# Designing a minibinder for the bacterial ribonuclease VapC

Target, ribonuclease VapC: MILVDTSAWIDFFRGRRPLAEMVQQSLEANQVAICGPVMTEILRGFKSEKERNVVLPLLEGCRFLSQPDRLWEDAGNCGFHLRRIGKTVKTLDLLIACYAMAHSATILTSDGDFALMKKAGLDIGILP

Starting binder: EEEEEEEEYTEEELESFIYLYSVGEFILEKAKKNGSGEKLIEAAKWMVEFAKEIIEEAKKQFQ

Predicted structure:
């Protein structure tokens, strides 16, 4: 199961290689998941109703990951511990990482925050 | 009233929707061939249909 984050979705919508191709292949294999934080960012970022109408059906066809029971506490605690070792990451990326861990999903992304979290000890898989 | 809702399409926007149409068709074809979930097949069908309508509308602008 591949959790596609917002950066990868944007690359896919814009045809930006190599992530666009990786997202497409994952969709073809029916392996793509999406979580609430990612959905929120995509929906807020549509430039027009026309773009929304084209893209939204595809997002709704993906597996939607349920909210983990301790999402907020786990994300907050993770952010706290990262900051104590001198690392700051966006709150939304903390939430996405928590979804990935709770669902054993690999994160497909171009955002360096996830590599930084993994290096700091979070048990997450990252593609590429 | 309705004319202003069409708004000007850039060449980049048209290319973007043509790209999405092509990818949607490919996903639909592969999902059907692989027997992948009906939910994804339905989603790809709608994506293709909406992109096609937008492309047809945009092409009127560039005539």

All structures and changes in binding described here come from computation, not measurement.

## 1. I27W and M47W

Q: The binder's Ile27 rests on the target's Leu27, and its Met47 on Val54 and Leu58. What if both become tryptophan?

A: The pair is predicted to be very damaging, leaving no reliable bound structure. Two bulky rings may crowd the interface, though either could be responsible.

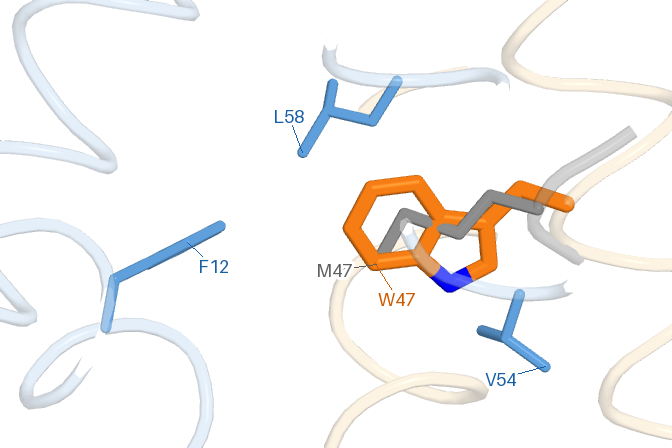
M47W beside the target's Phe12, Val54 and Leu58, with the old side chain gray, the new one orange and target residues blue. Throughout, dashed lines are the polar contacts of just the one model drawn; the discussion ignores those that don't recur across predictions.

## 2. F50K and A51R

Q: The binder's Phe50 covers the target's Asn53, Val54 and Pro57, and Ala51 also meets Val54. How do lysine and arginine fare here?

A: By the model, this variant is far less likely to bind, and its placement is uncertain. Two charges probably suit this largely nonpolar patch poorly.

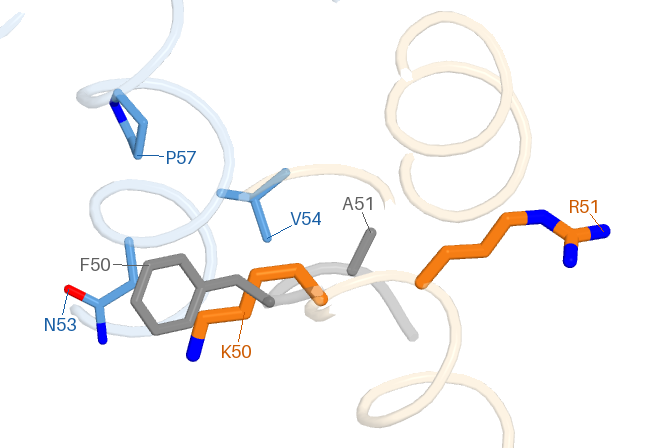
F50K and A51R, laid onto the earlier design's pose, with the target's Asn53, Val54 and Pro57.

## 3. F17H and L40V

Q: The binder's Phe17 lies against the target's Lys50, Glu51 and Val54, and Leu40 against Asn30. What do histidine and valine do?

A: Together they are predicted to impair binding severely, and no convincing complex emerges. A more polar ring or a shorter side chain could each weaken packing.

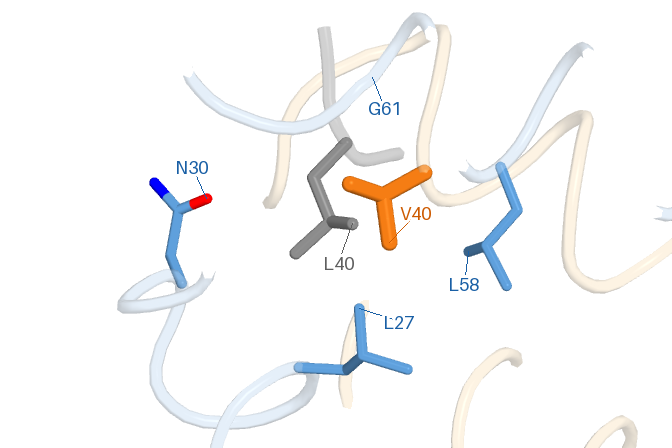
L40V with the target's Leu27, Asn30, Leu58 and Gly61.

## 4. L40Y

Q: What if the binder's Leu40, next to the target's Asn30, becomes tyrosine?

A: This mutation alone is predicted to be highly damaging. The model cannot settle on a bound arrangement, perhaps because a rigid ring does not fit leucine's space.

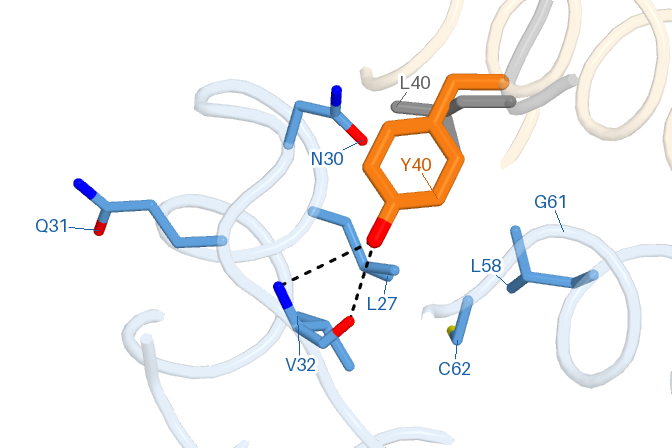
L40Y among the target's Leu27, Asn30, Leu58 and Gly61.

## 5. F17L and F50V

Q: The binder's Phe17 and Phe50 share the target's Val54. What happens with leucine and valine in their places?

A: Binding becomes far less likely by the model, with no dependable structure. Both replacements are hydrophobic, so lost size or shape may matter, at one position or both.

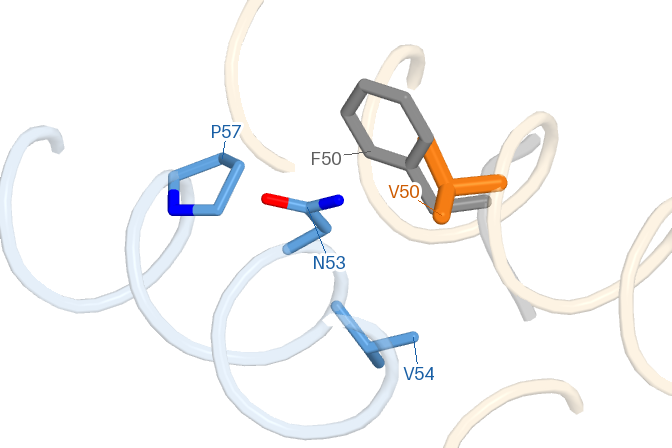
F50V with the target's Asn53, Val54 and Pro57.

## 6. Y19N

Q: The binder's Tyr19 hydrogen-bonds to the backbone of the target's Phe12 and leans on Phe13 and Gly15. What does asparagine do here?

A: It is predicted to impair binding greatly, and the binder has no clear placement. Asparagine can form hydrogen bonds but probably lacks the reach and broad face of tyrosine.

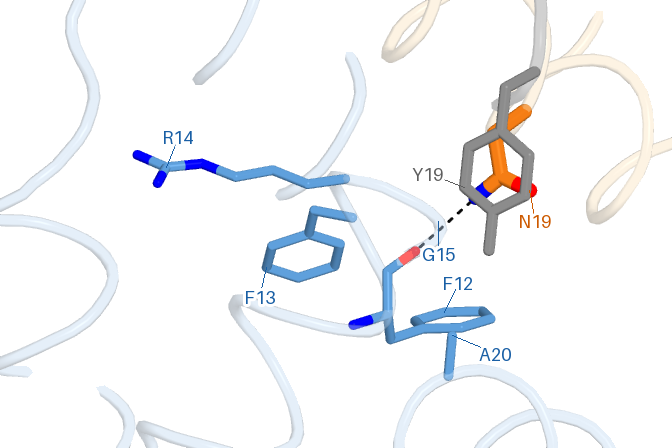
Y19N beside the target's Phe12, Phe13 and Gly15.

## 7. F26K

Q: The binder's Phe26 sits against the target's Glu28. What if it becomes lysine?

A: The mutation is predicted to be advantageous and is carried forward. Lys26 only grazes the target's Gln24 and Glu28. A positive charge may suit this polar, acidic spot, although no salt bridge appears.

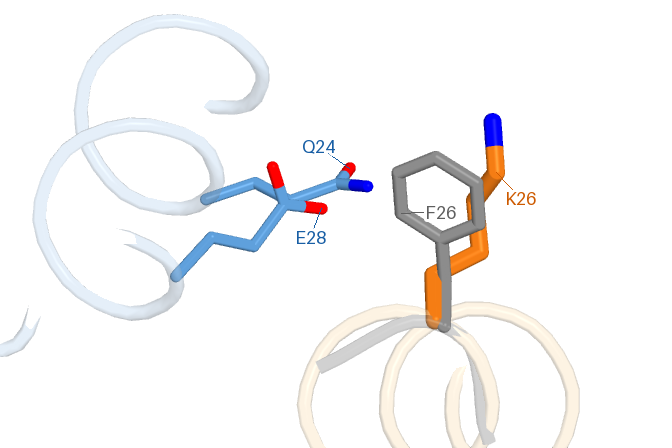
F26K with the target's Gln24 and Glu28.

## 8. S36A and M47A

Q: The binder's Ser36 touches the target's Asn30, and Met47 spans Val54 and Leu58. What follows when both become alanine?

A: The pair is predicted to be tolerated, without gain, so the best design so far stands. Ala36 keeps the target's Asn30 and Ala47 keeps only Leu58, while the binder's Tyr19 loses its hydrogen bond. Methionine's length seems dispensable.

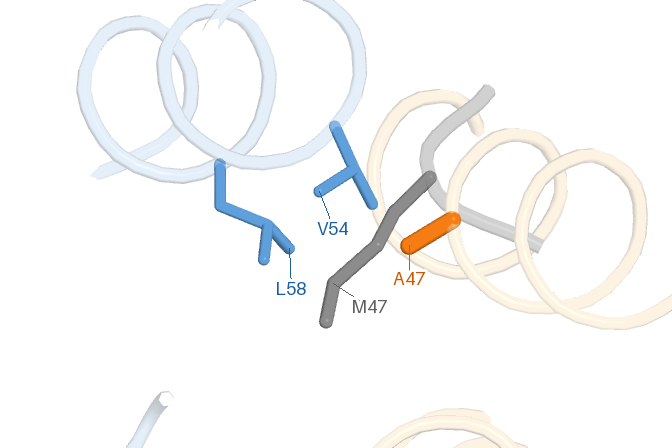
M47A with the target's Val54 and Leu58.

## 9. E4D and F50A

Q: The binder's Glu4 touches the target's Lys50, and Phe50 covers Asn53, Val54 and Pro57. What if they shrink to aspartate and alanine?

A: Predicted binding is about unchanged, and neither is kept. Asp4 makes no lasting contact, and Ala50 reaches only the target's Val54. The ring at 50 appears optional, which casts suspicion on F17L in variant 5 without proving it responsible.

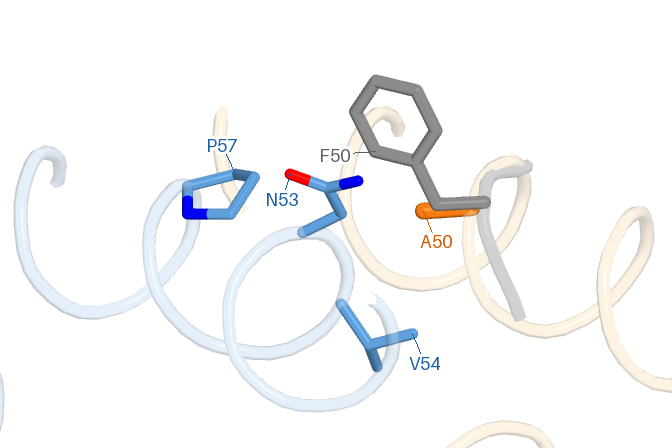
F50A with the target's Asn53, Val54 and Pro57.

## 10. S16Y and M47S

Q: The binder's Ser16 just brushes the target's Phe13, while Met47 rests on Val54 and Leu58. What do tyrosine and serine bring?

A: They are predicted to improve binding, and both join the best design so far. Tyr16 lies against the target's Phe13 and Glu51, hydrogen-bonding to the latter. Ser47 bonds to the backbone of Val54 and still touches Leu58. Either new hydroxyl contact could contribute.

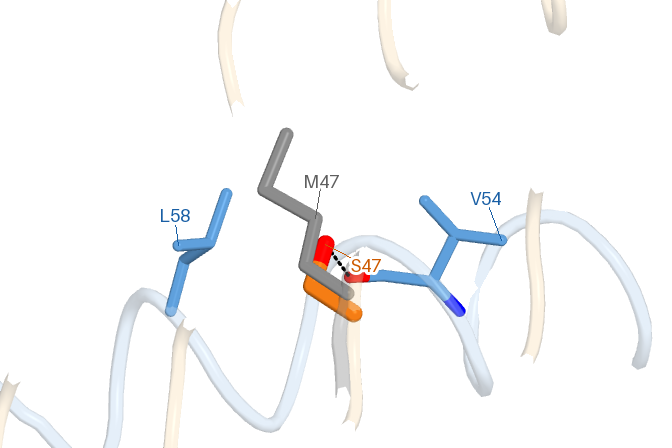
M47S with the target's Val54 and Leu58.

## 11. F50H

Q: The binder's Phe50 now contacts the target's Asn53 and Val54. How does histidine compare?

A: It is predicted to be tolerated, but offers no advantage and is not adopted. His50 keeps both contacts, consistent with a fairly permissive position.

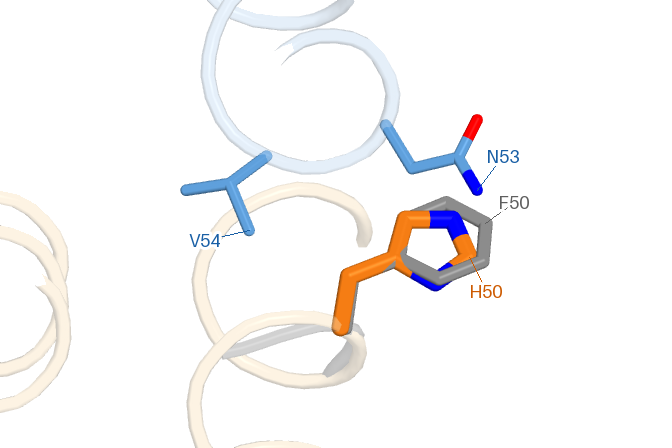
F50H with the target's Asn53 and Val54.

## 12. Y19H and I27Y

Q: The binder's Tyr19 engages the target's Phe12, Phe13 and Gly15, and Ile27 meets its Leu27. What if they become histidine and tyrosine?

A: The variant is much less likely to bind, by the model. His19 loses the hydrogen bond and only skims those residues, while Tyr27 has no stable contact. Both positions have suffered in earlier variants, and either may explain the drop.

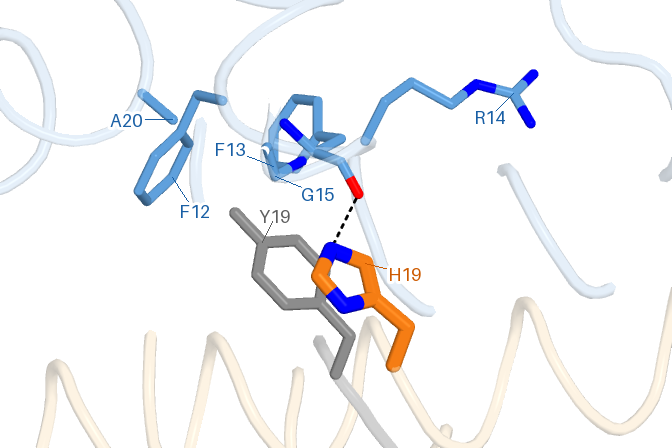
Y19H beside the target's Phe12, Phe13 and Gly15.

## 13. S36A and A43G

Q: The binder's Ser36 now has no persistent contact, and Ala43 lightly touches the target's Pro57, Leu58 and Gly61. What do alanine and glycine change?

A: The pair is predicted to be advantageous, and both are kept. Ala36 meets the target's Asn30, Gly43 stays near Pro57 and Leu58, and the binder's Ile27 gains Leu58. Removing a methyl group may let the surfaces settle together, but other contacts are lost and neither mutation is tested alone.

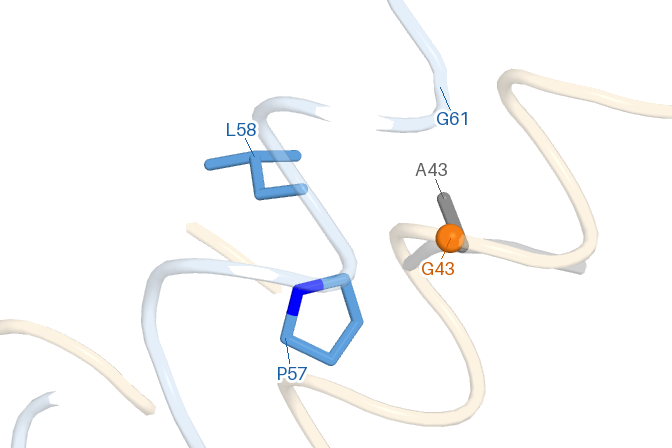
A43G with the target's Pro57, Leu58 and Gly61.

## 14. F17M and G43Q

Q: The binder's Phe17 contacts the target's Lys50, Glu51 and Val54, while Gly43 grazes Pro57 and Leu58. How do methionine and glutamine fare?

A: They are predicted to impair binding and are dropped. Met17 only brushes phenylalanine's former partners. Gln43 reaches the target's Pro57, Glu60 and Gly61, but those additions may not offset looser packing at 17, or may themselves hold the surfaces apart.

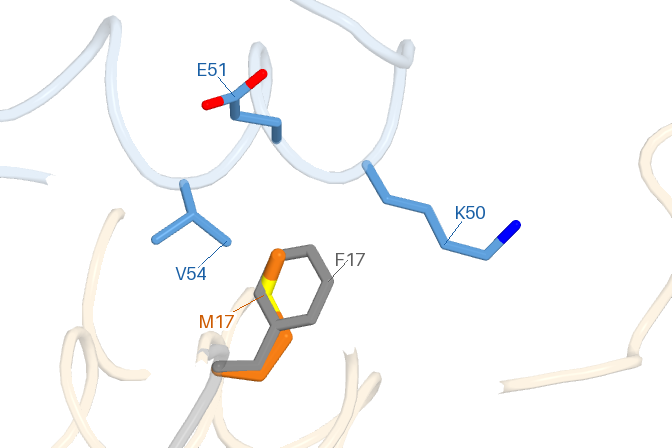
F17M with the target's Lys50, Glu51 and Val54.

## 15. K30S and A36Q

Q: The binder's Lys30 touches the target's Glu28, and Ala36 its Asn30. What about serine and glutamine?

A: The model finds this pair roughly neutral, so the best design so far stays. Ser30 still meets the target's Glu28, while Gln36 scarcely reaches Asn30. The charge at binder position 30 seems inessential.

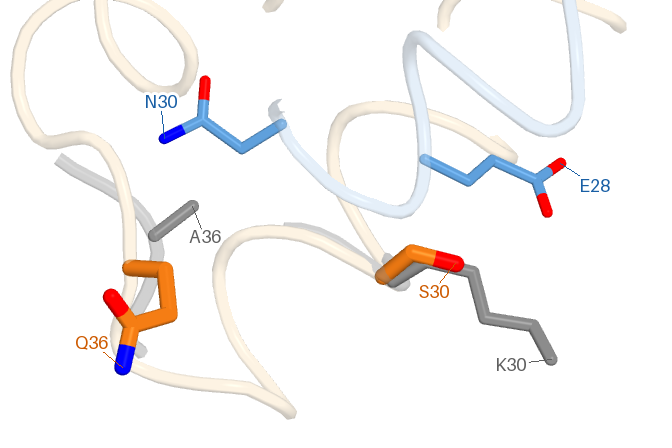
K30S and A36Q with the target's Glu28 and Asn30.

## 16. E7R and F17Y

Q: The binder's Glu7 forms a salt bridge with the target's Lys50, and Phe17 contacts Lys50, Glu51 and Val54. What do arginine and tyrosine do?

A: Both together are predicted to be tolerated, with no gain to carry forward. Arg7 loses the bridge. Tyr17 stays on the target's Glu51 and Val54 and bonds to the Glu51 backbone, while the binder's Tyr9 bonds to Lys50. These bonds might compensate, or the bridge may matter little.

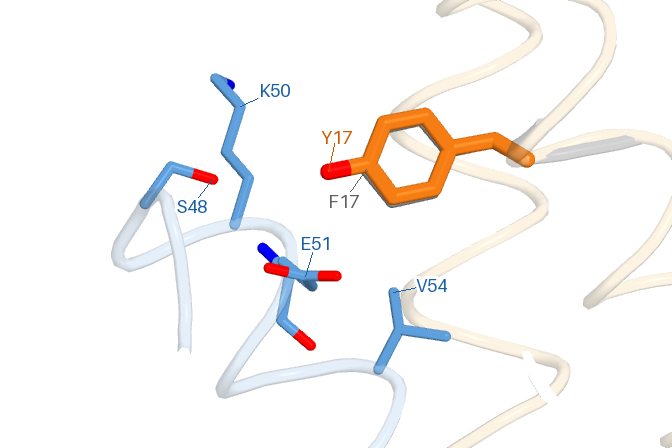
F17Y with the target's Lys50, Glu51 and Val54.

## 17. F17Y

Q: What if the binder's Phe17, on the target's Lys50, Glu51 and Val54, becomes tyrosine while Glu7 stays?

A: Predicted binding is again essentially level, and Phe17 remains. The same hydrogen bonds appear without a net benefit. Comparison with variant 16 suggests that Glu7's salt bridge contributes little.

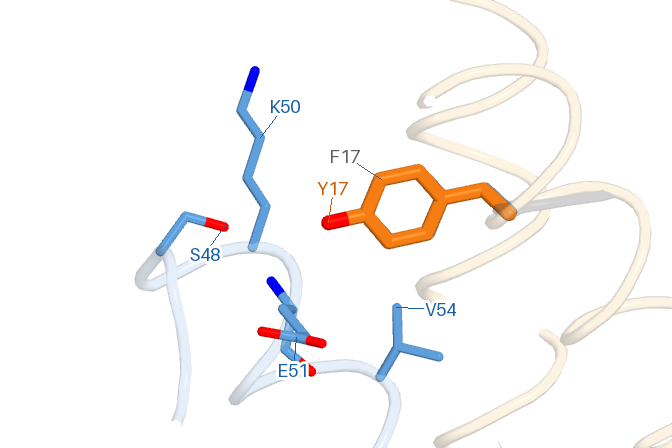
F17Y alone, with the target's Lys50, Glu51 and Val54.

## 18. A44E and F50H

Q: The binder's Ala44 lightly touches the target's Leu58, and Phe50 covers Asn53, Val54 and Pro57. What happens with glutamate and histidine?

A: This combination is predicted to be damaging and is set aside. Glu44 presses on the target's Leu58, while His50 bonds to the Asn53 backbone but loses Pro57. Since F50H was tolerated in an earlier design, a charge against leucine is the likelier cause.

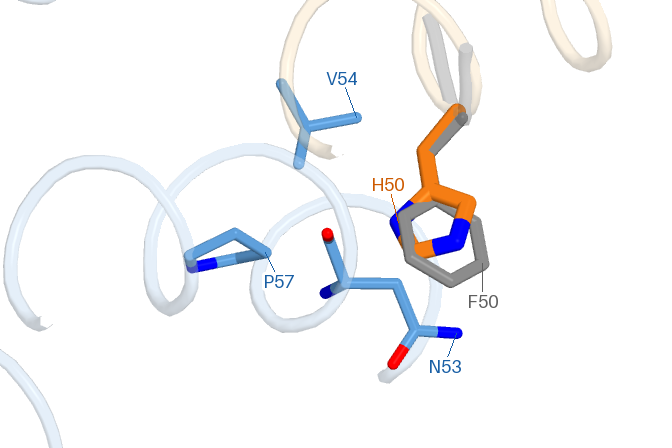
F50H with the target's Asn53, Val54 and Pro57.

## 19. A31L

Q: The binder's Ala31 just reaches the target's Glu28. What does leucine do?

A: It is predicted to be tolerated, no more, and is not kept. Leu31 contacts the target's Glu28 and Asn30, but the binder's Asn34 loses its bond to the Glu28 backbone and Ala36 leaves Asn30. Gains and losses may cancel.

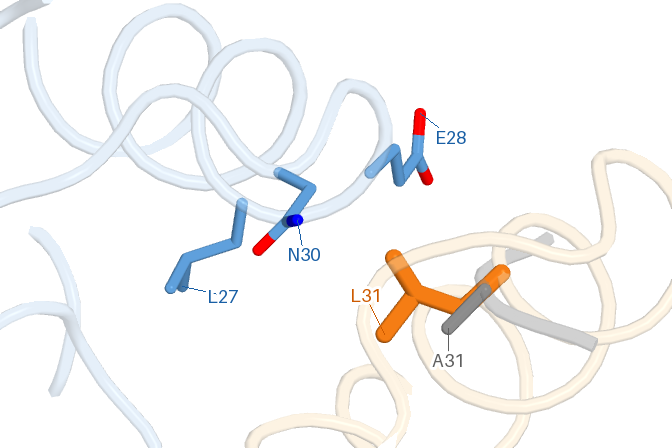
A31L with the target's Leu27, Glu28 and Asn30.

## What this target wants

The best design overall is variant 13, carrying S16Y, F26K, S36A, A43G and M47S. It is predicted to bind far better than the start, with a confidently modelled interface.

Final binder: EEEEEEEEYTEEELEYFIYLYSVGEKILEKAKKNGAGEKLIEGAKWSVEFAKEIIEEAKKQFQ

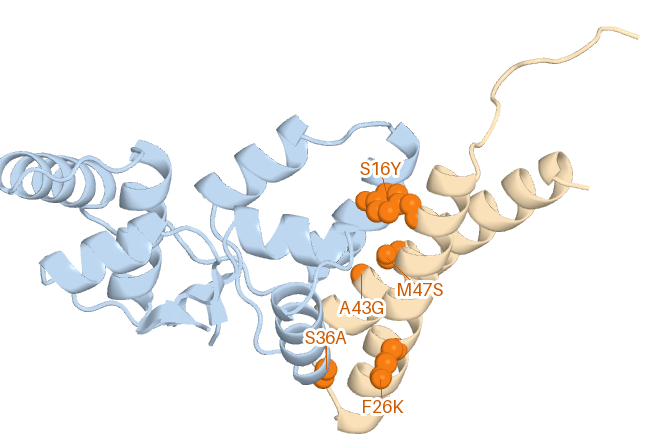
The final complex, with the target pale blue, the binder pale orange and side chains that differ from the start as orange spheres.

The predictions favor tyrosine at binder position 19, bonding to the target's Phe12 backbone, and leucine at 40 beside its Asn30. These have the clearest support from single mutations. They also favor phenylalanine or tyrosine at 17, against the target's Glu51 and Val54, and retaining isoleucine at 27 among its Phe12, Leu27 and Leu58, although the setbacks at both positions involved paired mutations.

Near the target's Glu28, lysine is preferred to phenylalanine at binder position 26. Tyr16 with Ser47, and Ala36 with Gly43, are favored as pairs, which suggests hydroxyls for the target's Glu51 and Val54 backbone and little bulk facing Pro57 and Leu58. Binder positions 7, 30, 31 and 50 allow some variety.

The predictions argue against asparagine at binder position 19 and tyrosine at 40. Less certainly, they discourage large rings at 27 and 47, and new charges against the nonpolar patch formed by the target's Val54, Pro57 and Leu58.